Researcher: The binder covers the exposed strands of a Streptomyces violascens NADPH-dependent F420 reductase, along with neighbouring helices and loops.

The target sequence is: MMGNPPYKQWLADHPGITLLPFNEAAADEIVINGIDGHNALNTLTAIADALSGKVLIGYAVPYIYGAEMEHPWPTPWGTMPKLDPCDTDSLGEQIQRALPDVKVVKSFVTQEQETVVNPKAIGGGDHTVFVAGEHADAKRTATELLTAYGWSDVLDLGGIVSARGMEMYAGMHSAIGLALGLGNHFGVKVVR

The starting design, a 63-residue minibinder, is: DDDDDLVLVALRFKSPFGRRILFLFLVRKNDDGDVEVVVGPSSSARLVARNDQVVLQSSRRRR

The predicted pose of the binder on its target:
């Protein structure tokens, strides 16, 4: 079985990365939400005071998993995972409503995370990433981070309502990767 | 019944321009010394570093 490496050794191998007790994180201004879409809203709500005033960049997709639908990957093409919410709401919007004092940015979500931090590994970096949210300064912060990772095409999609499409793209991302045999090794570009 | 105790983990690192980043994710404890990053009810991920940034690399497995 291929499992995760032991975290103690992993931390020792990456001295620039520090494990913190959560209650000691108050000075940081940029928070990345790596919590899965099933648990993100409740977990973040429970720590809302610690997040107050911070930029929160989230990429979770609110997939609904059933006991018999775990990883119902799109073959035999029957069934994309359900999203809840979707269509007329989004997880990004839910998080922003639940945490009104947090500057929520939806981003990172339209590609694999390894591509987010290294976009030039695909197509020389000639592809697009998006930011959406209600706070212009927070979107600028997310854009600066993405630019520092190597993105040259960062598009501001306006308010957090745009998280709806960004989250729903997960289905199309899966369909492209599977149907074309690309796995996660592709990007999309807004040609304009 | 599965007793999935979820624990919130915070890792601190620096962005490429030196700002402090706090990365949040959940882990499930299985026994002393074995933890898994949670990405779904029956799914886990690997914790990896790329360009000095923390990322979660999804894996497809069932517990």
């Amino acid at each position: 079985m291929m499992g995760n490496p032991p975290y103690k050794q992993w931390l020792a191998d990456h001295p620039g990365i520090t494990l913190l007790p959560f209650n000691e994180a108050a000075a940081d201004e940029i928070v990345i939400n790596g919590i899965d879409g099933h648990n993100a809203l409740n977990t973040l709500t429970a720590i809302a005071d610690a997040l107050s005033g911070k930029v929160l960049i989230g990429y979770a997709v609110p997939y609904i998993y059933g006991a018999e639908m775990e990883h119902p990957w799109p073959t035999p093409w029957g069934t994309m995972p359900k999203l809840d919410p979707c269509d007329t709401d989004s997880l990004g919007e839910q998080i922003q409503r639940a945490l009104p004092d947090v500057k929520v940015v939806k981003s990172f979500v339209t590609q694999e995370q390894e591509t987010v931090v290294n976009p030039k590994a695909i197509g020389g970096g000639d592809h697009t990433v998006f930011v959406a949210g209600e706070h212009a300064d927070a979107k600028r912060t997310a854009t600066e981070l993405l630019t520092a990772y190597g993105w040259s095409d960062v598009l501001d999609l306006g308010g957090i309502v745009s998280a709806r499409g960004m989250e729903m793209y997960a289905g199309m991302h899966s369909a492209i990767g599977l149907a074309l045999g690309l796995g996660n090794h592709f990007g999309v570009k807004v040609v304009r | 019944d599965d007793d999935d105790d979820l624990v919130l983990v915070a890792l601190r690192f620096k962005s490429p321009f030196g700002r402090r980043i706090l990365f949040l994710f959940l882990v499930r404890k299985n026994d002393d010394g074995d933890v898994e990053v949670v990405v779904g009810p029956s799914s886990s991920a690997r914790l990896v570093a790329r360009n000095d940034q923390v990322v979660l690399q999804s894996s497809r497995r069932r517990r």

How does it sit?

Modeller: Its first two strands pair backbone to backbone with the target, around target Leu20 and Ile32 respectively. All structures and binding effects here are computed, not measured. Each variant is compared with the parent sequence, the best design so far.

Researcher: Binder Ala49 rests against target His14, and binder Leu56 hydrogen-bonds through its backbone to target Gln113. Would p.Ala49Ser with p.Leu56Glu change binding?

Modeller: Yes, predicted binding is far weaker. Neither new residue keeps a steady contact, and the binder shifts. Added polarity may be unwelcome, but the two effects cannot be separated.

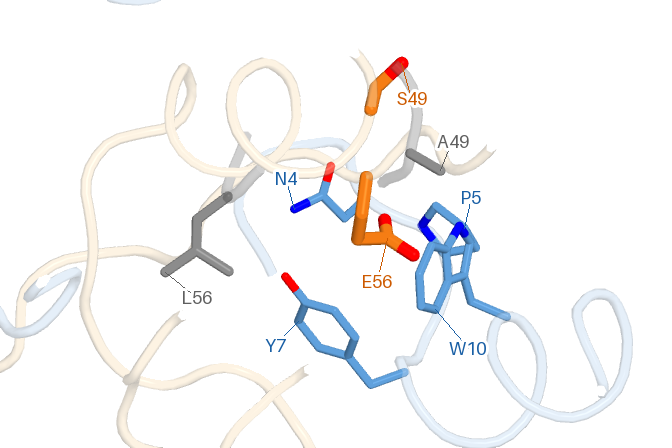
Mutations p.Leu56Glu and p.Ala49Ser near target Tyr7 and Trp10, with the old binder overlaid on the new pose: old side chains gray, new ones orange, target residues blue. Dashes in these pictures mark polar contacts in a single prediction; the text follows the consensus of the predictions, so the two can differ.

Researcher: Binder loop residue Phe17 lies against target Glu144, Leu145 and Ala148. How does p.Phe17Asn rank?

Modeller: Level with the parent sequence in the predictions, so it is not kept. Asn17 touches only target Ala148, suggesting that the ring's wider reach is dispensable.

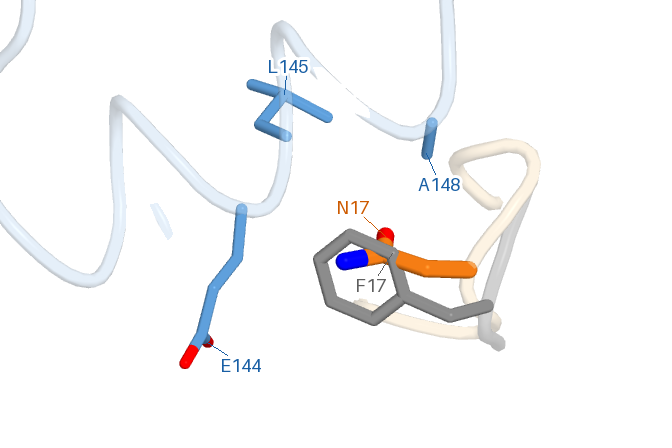
Mutation p.Phe17Asn with target Glu144, Leu145 and Ala148.

Researcher: Asp34, in the binder's third strand, has no steady target contact. Is p.Asp34Glu better, worse or the same?

Modeller: Better, as modelled, and it becomes the parent sequence. Glu34 only grazes target Asn4, while salt bridges rearrange around target Asp28 and Glu29. These contacts do not clearly explain the gain.

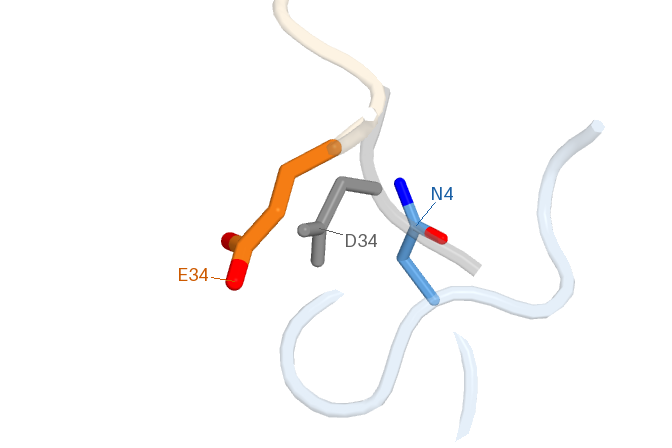
Mutation p.Asp34Glu with target Asn4.

Researcher: Binder Phe17 still meets the target's Glu144 helix, and binder Leu56 bonds to target Gln113. Would p.Phe17Asp with p.Leu56Ala alter binding?

Modeller: Yes, it is expected to weaken. Asp17 touches only target Ala148, Ala56 ends up brushing target Thr18 through Leu20, and the shifted binder loses its backbone bond to Thr18. Charge repulsion from target Glu144 or the missing leucine bulk could be responsible.

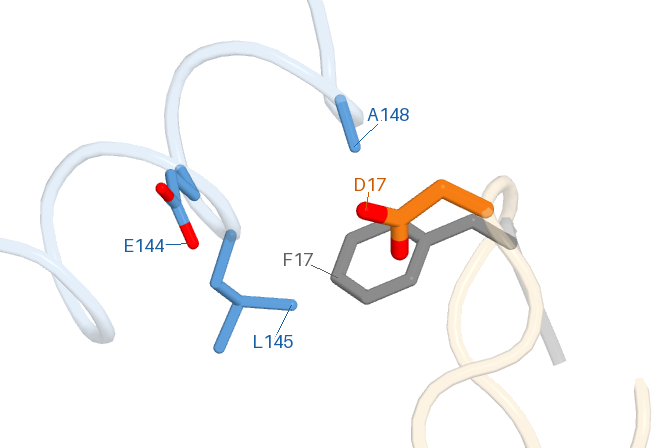
Mutation p.Phe17Asp with target Glu144, Leu145 and Ala148.

Researcher: Binder Leu22 pairs with target Ile30 and Ile32 and touches Val31. Binder Leu47 contacts target Tyr7 and Trp10, with a backbone bond to the latter. Where does p.Leu22Thr with p.Leu47Pro rank?

Modeller: Above the parent sequence by prediction, and both mutations are carried forward. Thr22 keeps the pairing, touches target Leu20 and Val31, and hydrogen-bonds to target Asp28. Pro47 loses the backbone bond but stays against both aromatic rings. Threonine suits strands and proline fits well against rings, so either could contribute.

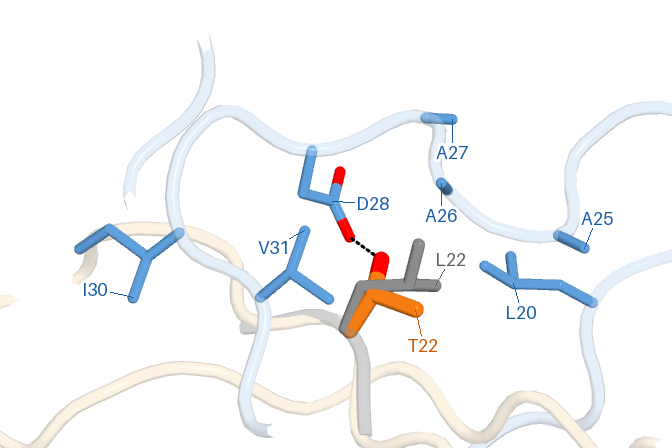
Mutation p.Leu22Thr with target Leu20, Asp28, Ile30 and Val31.

Researcher: Binder Leu56 now nestles against target Gly34 and Gln113, retaining its backbone bond. Is p.Leu56Lys better, worse or the same?

Modeller: Far worse in the model. Lys56 finds no steady partner, and the binder moves, pulling its Pro47 off target Tyr7 and Trp10. Every variant replacing Leu56 so far is predicted to suffer, which suggests that this spot needs nonpolar bulk.

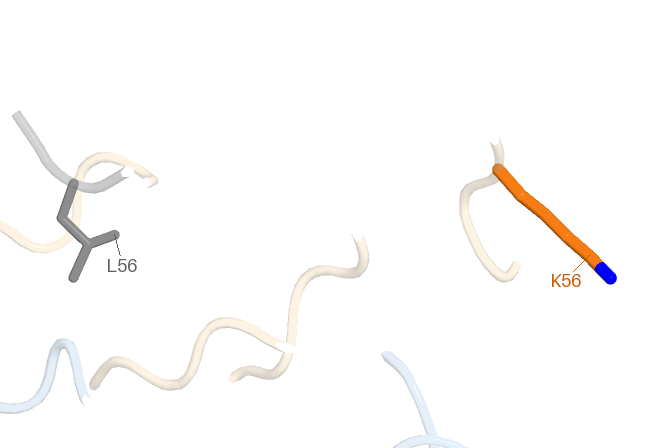
Mutation p.Leu56Lys, with the old binder overlaid on the new pose and no target residue near enough to draw.

Researcher: Ala10, in the binder's first strand, pairs with the backbone of target Leu20. Would p.Ala10Asn make a difference?

Modeller: Yes, computed binding is much weaker. Asn10 touches target Phe22 and bonds to the backbone of target Leu20, but the backbone-to-backbone bond is gone. A larger side chain probably disturbs the close approach of the strands.

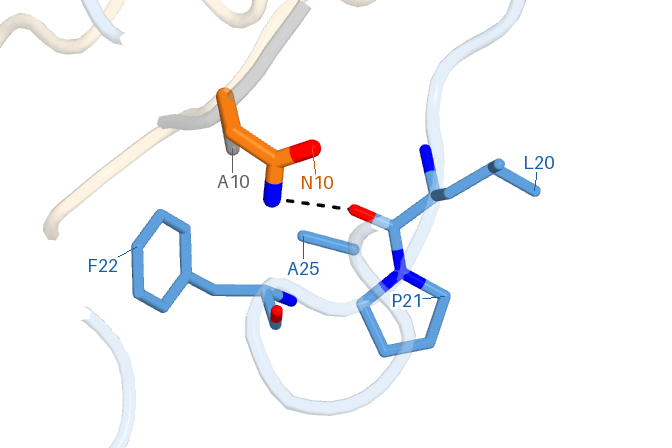
Mutation p.Ala10Asn with target Leu20, Pro21, Phe22 and Ala25.

Researcher: Binder Val9 skims target Pro6 and Leu19, while binder Arg50 forms a salt bridge with target Glu114. How does p.Val9Glu with p.Arg50Ile rank?

Modeller: The prediction puts it level, so the parent sequence stays. Glu9 hydrogen-bonds to target Tyr7, and Ile50 lies against target Glu114 and Val117. The salt bridge may be dispensable, or these new contacts may offset its loss.

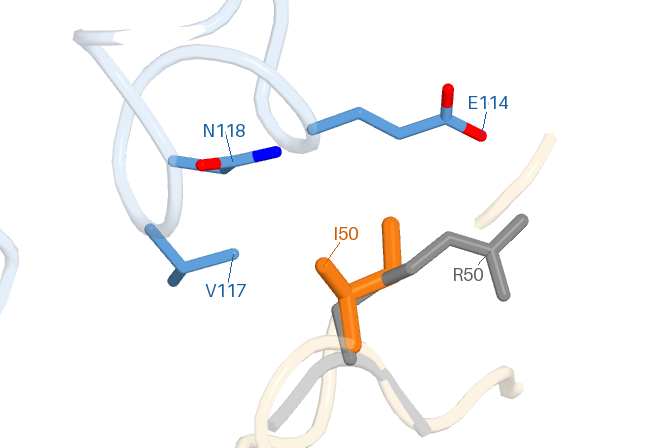
Mutation p.Arg50Ile with target Glu114, Val117 and Asn118.

Researcher: Binder Pro47 sits against target Tyr7 and Trp10, and binder Arg50 pairs with target Glu114. Is p.Pro47Leu with p.Arg50Leu better, worse or the same?

Modeller: Predicted to be worse. Leu47 regains the backbone bond to target Trp10, and Leu50 touches target Glu114 and Val117, but binder Leu11 loses Trp10. Since Ile50 makes similar contacts in a neutral variant, losing proline is a plausible cause, though it is not isolated.

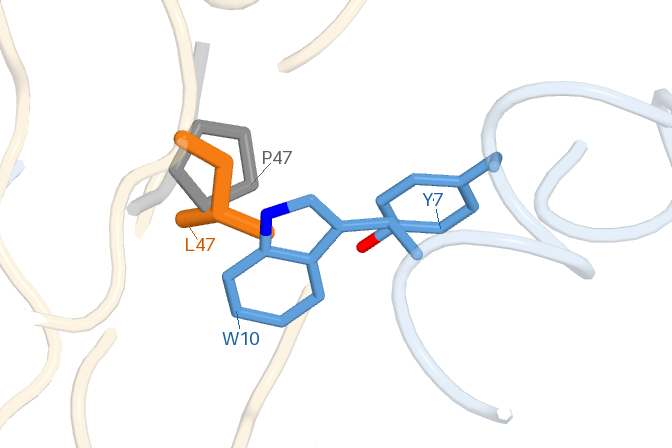
Mutation p.Pro47Leu with target Tyr7 and Trp10.

Researcher: Phe13, in the binder's first strand, only brushes target Gly16, Ile17 and Ile32. Would p.Phe13Leu affect binding?

Modeller: Yes, modelled binding drops sharply. Leu13 has no steady contact, and the binder shifts, losing its backbone bonds to target Thr18 and Leu20. Such light contacts cannot readily explain this; perhaps the ring supports the binder's own shape.

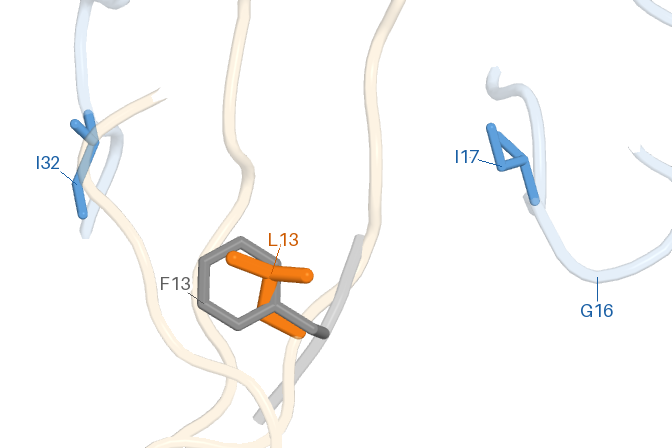
Mutation p.Phe13Leu with target Gly16, Ile17 and Ile32.

Researcher: With binder Pro47 against target Tyr7 and Trp10, where does p.Pro47Met rank?

Modeller: Far below the parent sequence in the predictions. The binder repositions, Met47 meets target Phe108, and contacts along the target's Gln113 helix are lost. Proline's compact, rigid ring may hold this segment in place better than a long, flexible chain.

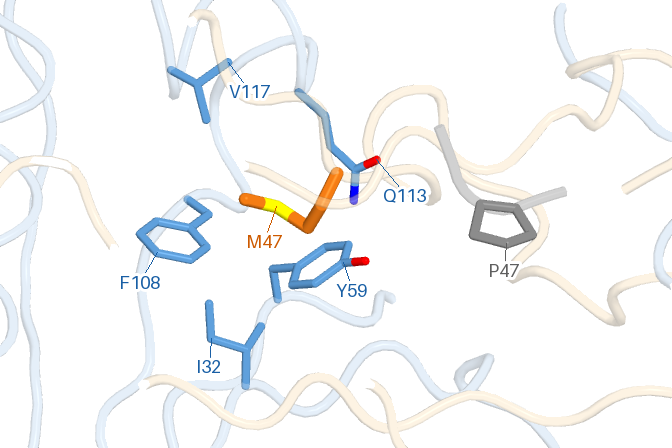
Mutation p.Pro47Met with target Ile32, Tyr59, Phe108, Gln113 and Val117, the old binder overlaid on the new pose.

Researcher: Binder Ala10 pairs with target Leu20, and binder Arg50 with target Glu114. Is p.Ala10Val with p.Arg50Lys better, worse or the same?

Modeller: Far worse, as computed. In a shifted pose, Val10 loses the backbone bond and merely skims target Leu19, Leu20 and Phe22. Lys50 holds no steady contact despite keeping the charge. Crowding at binder position 10 would fit the asparagine result, though lysine may contribute.

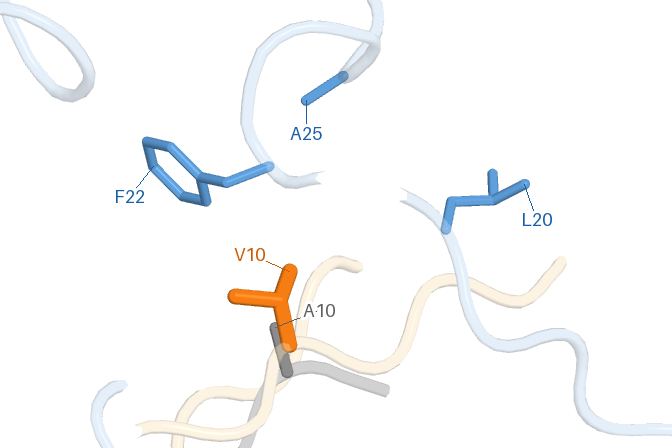
Mutation p.Ala10Val with target Leu20, Phe22 and Ala25.

Researcher: Binder Phe13 lightly touches the region around target Ile17, and binder Pro16 rests on target Ala148 and Tyr149. Would p.Phe13Trp with p.Pro16Gly change binding?

Modeller: Yes, it is predicted to be much weaker. Trp13 settles against target Ile17, but Gly16 has no steady partner and binder Phe17 loses target Glu144. Glycine may loosen the loop, or tryptophan may fit the binder poorly.

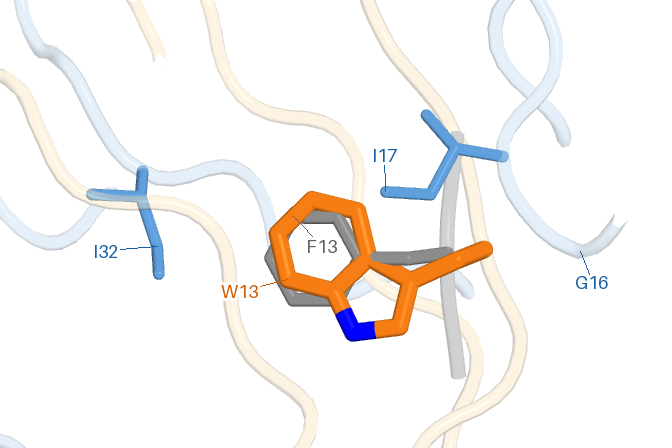
Mutation p.Phe13Trp with target Gly16, Ile17 and Ile32.

Researcher: Binder Leu26 contacts target Ile35 and Asn39, while binder Val55 contacts target Gln113 and Val117. How does p.Leu26Glu with p.Val55Ser rank?

Modeller: Far below the parent sequence by prediction. No reliable binding arrangement emerges, so new contacts cannot be described. Both mutations put polar groups where nonpolar ones meet the target, a possible cause.

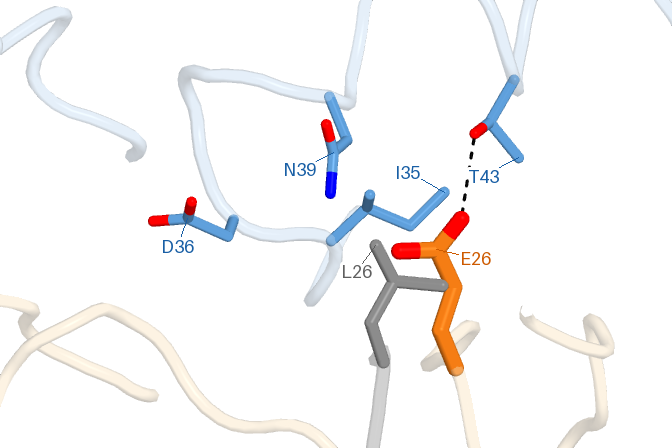
Mutation p.Leu26Glu with target Ile35, Asp36, Asn39 and Thr43.

Researcher: Given binder Ala10's backbone bond to target Leu20, is p.Ala10Ile better, worse or the same?

Modeller: Far worse in the model. Ile10 touches target Phe22, but the binder shifts and loses its pairing with both target Leu20 and Thr18. Polar and nonpolar replacements alike break the Leu20 pairing, which points to size as the problem.

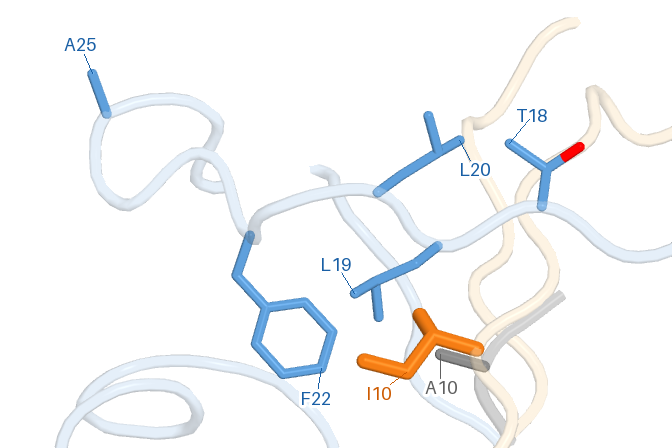
Mutation p.Ala10Ile with target Thr18, Leu19, Leu20, Phe22 and Ala25.

Researcher: In the binder's second strand, Arg20 forms a salt bridge with target Asp28, and Phe23 lies on target Ile32 and Gly34. Would p.Arg20Gln with p.Phe23Gln alter binding?

Modeller: Yes, expected binding is far weaker, and the pose changes. Gln20 touches target Asp28 without the salt bridge. Gln23 keeps target Ile32 and hydrogen-bonds to target Tyr59, which apparently cannot make up for losing the charge, the ring or both.

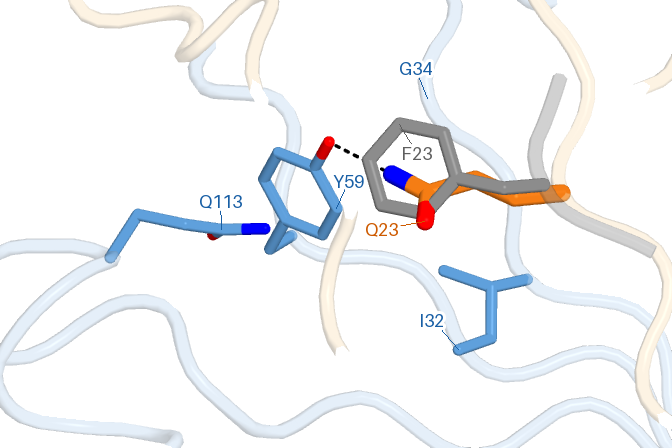
Mutation p.Phe23Gln with target Ile32, Gly34, Tyr59 and Gln113.

Researcher: Binder Leu11 tucks among target Trp10, Ile17 and Leu19. Where does p.Leu11Tyr rank?

Modeller: Far below the parent sequence, as modelled. Tyr11 only grazes target Gly16, and the displaced binder loses its pairing with target Thr18 and Leu20. The hydrophobic niche seems too tight for a large ring bearing a hydroxyl.

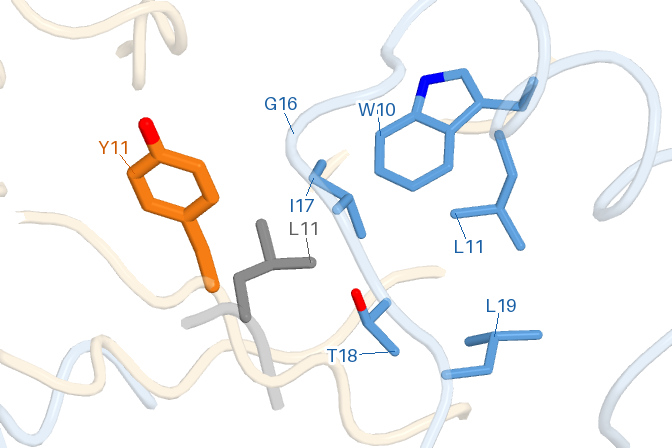
Mutation p.Leu11Tyr with target Trp10, Gly16, Ile17 and Leu19.

Researcher: Binder Arg12 pairs with the backbone of target Thr18, lies against target Leu20 and forms a salt bridge with target Asp28. Is p.Arg12Lys better, worse or the same?

Modeller: Worse, by prediction. Lys12 keeps the pairing and salt bridge and bonds to the backbone of target Ala26, but no longer covers target Leu20. Arginine's broad, flat end may therefore offer more than charge.

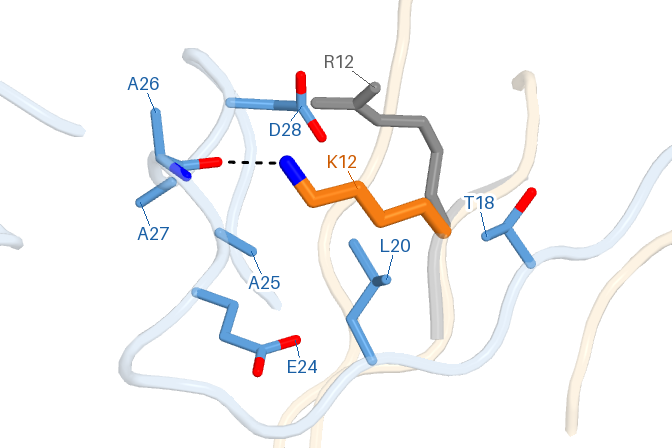
Mutation p.Arg12Lys with target Thr18, Leu20, Ala26 and Asp28.

Researcher: Which design is best overall?

Modeller: The one carrying p.Leu22Thr, p.Asp34Glu and p.Leu47Pro. It is predicted to bind better than the start, with a confidently modelled interface.

Its sequence is: DDDDDLVLVALRFKSPFGRRITFLFLVRKNDDGEVEVVVGPSSSARPVARNDQVVLQSSRRRR

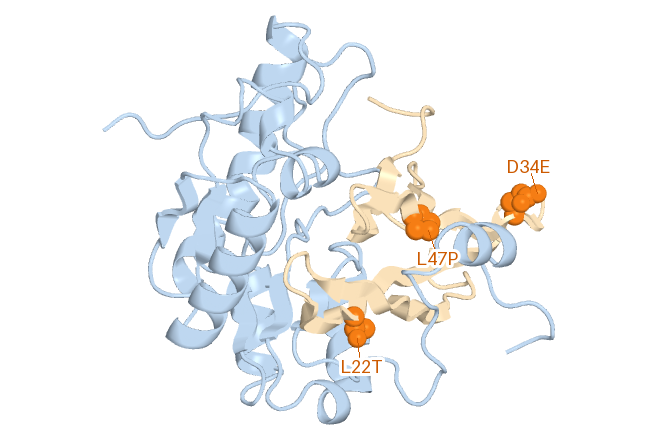
The final complex, with the target pale blue, the binder pale orange and side chains that differ from the start as orange spheres.

Researcher: What does this target want from a binder?

Modeller: The predictions favor intact strand pairing: binder positions 10 and 12 with target Leu20 and Thr18, and binder positions 22 and 24 with target Ile30 through Ile35. On the binder, they favor tiny alanine at 10, leucine at 11, arginine at 12, phenylalanine at 13, rigid proline at 47 and leucine at 56. Glu34 is favored for unclear reasons.

Evidence from paired mutations is less certain, but supports binder Pro16, Arg20, Thr22 and nonpolar side chains at 23, 26 and 55. Binder positions 9, 17 and 50 appear to allow some change. The predictions argue against crowding the paired strands, putting charge at binder position 56, or assuming that a similar or lightly touching side chain can be swapped freely.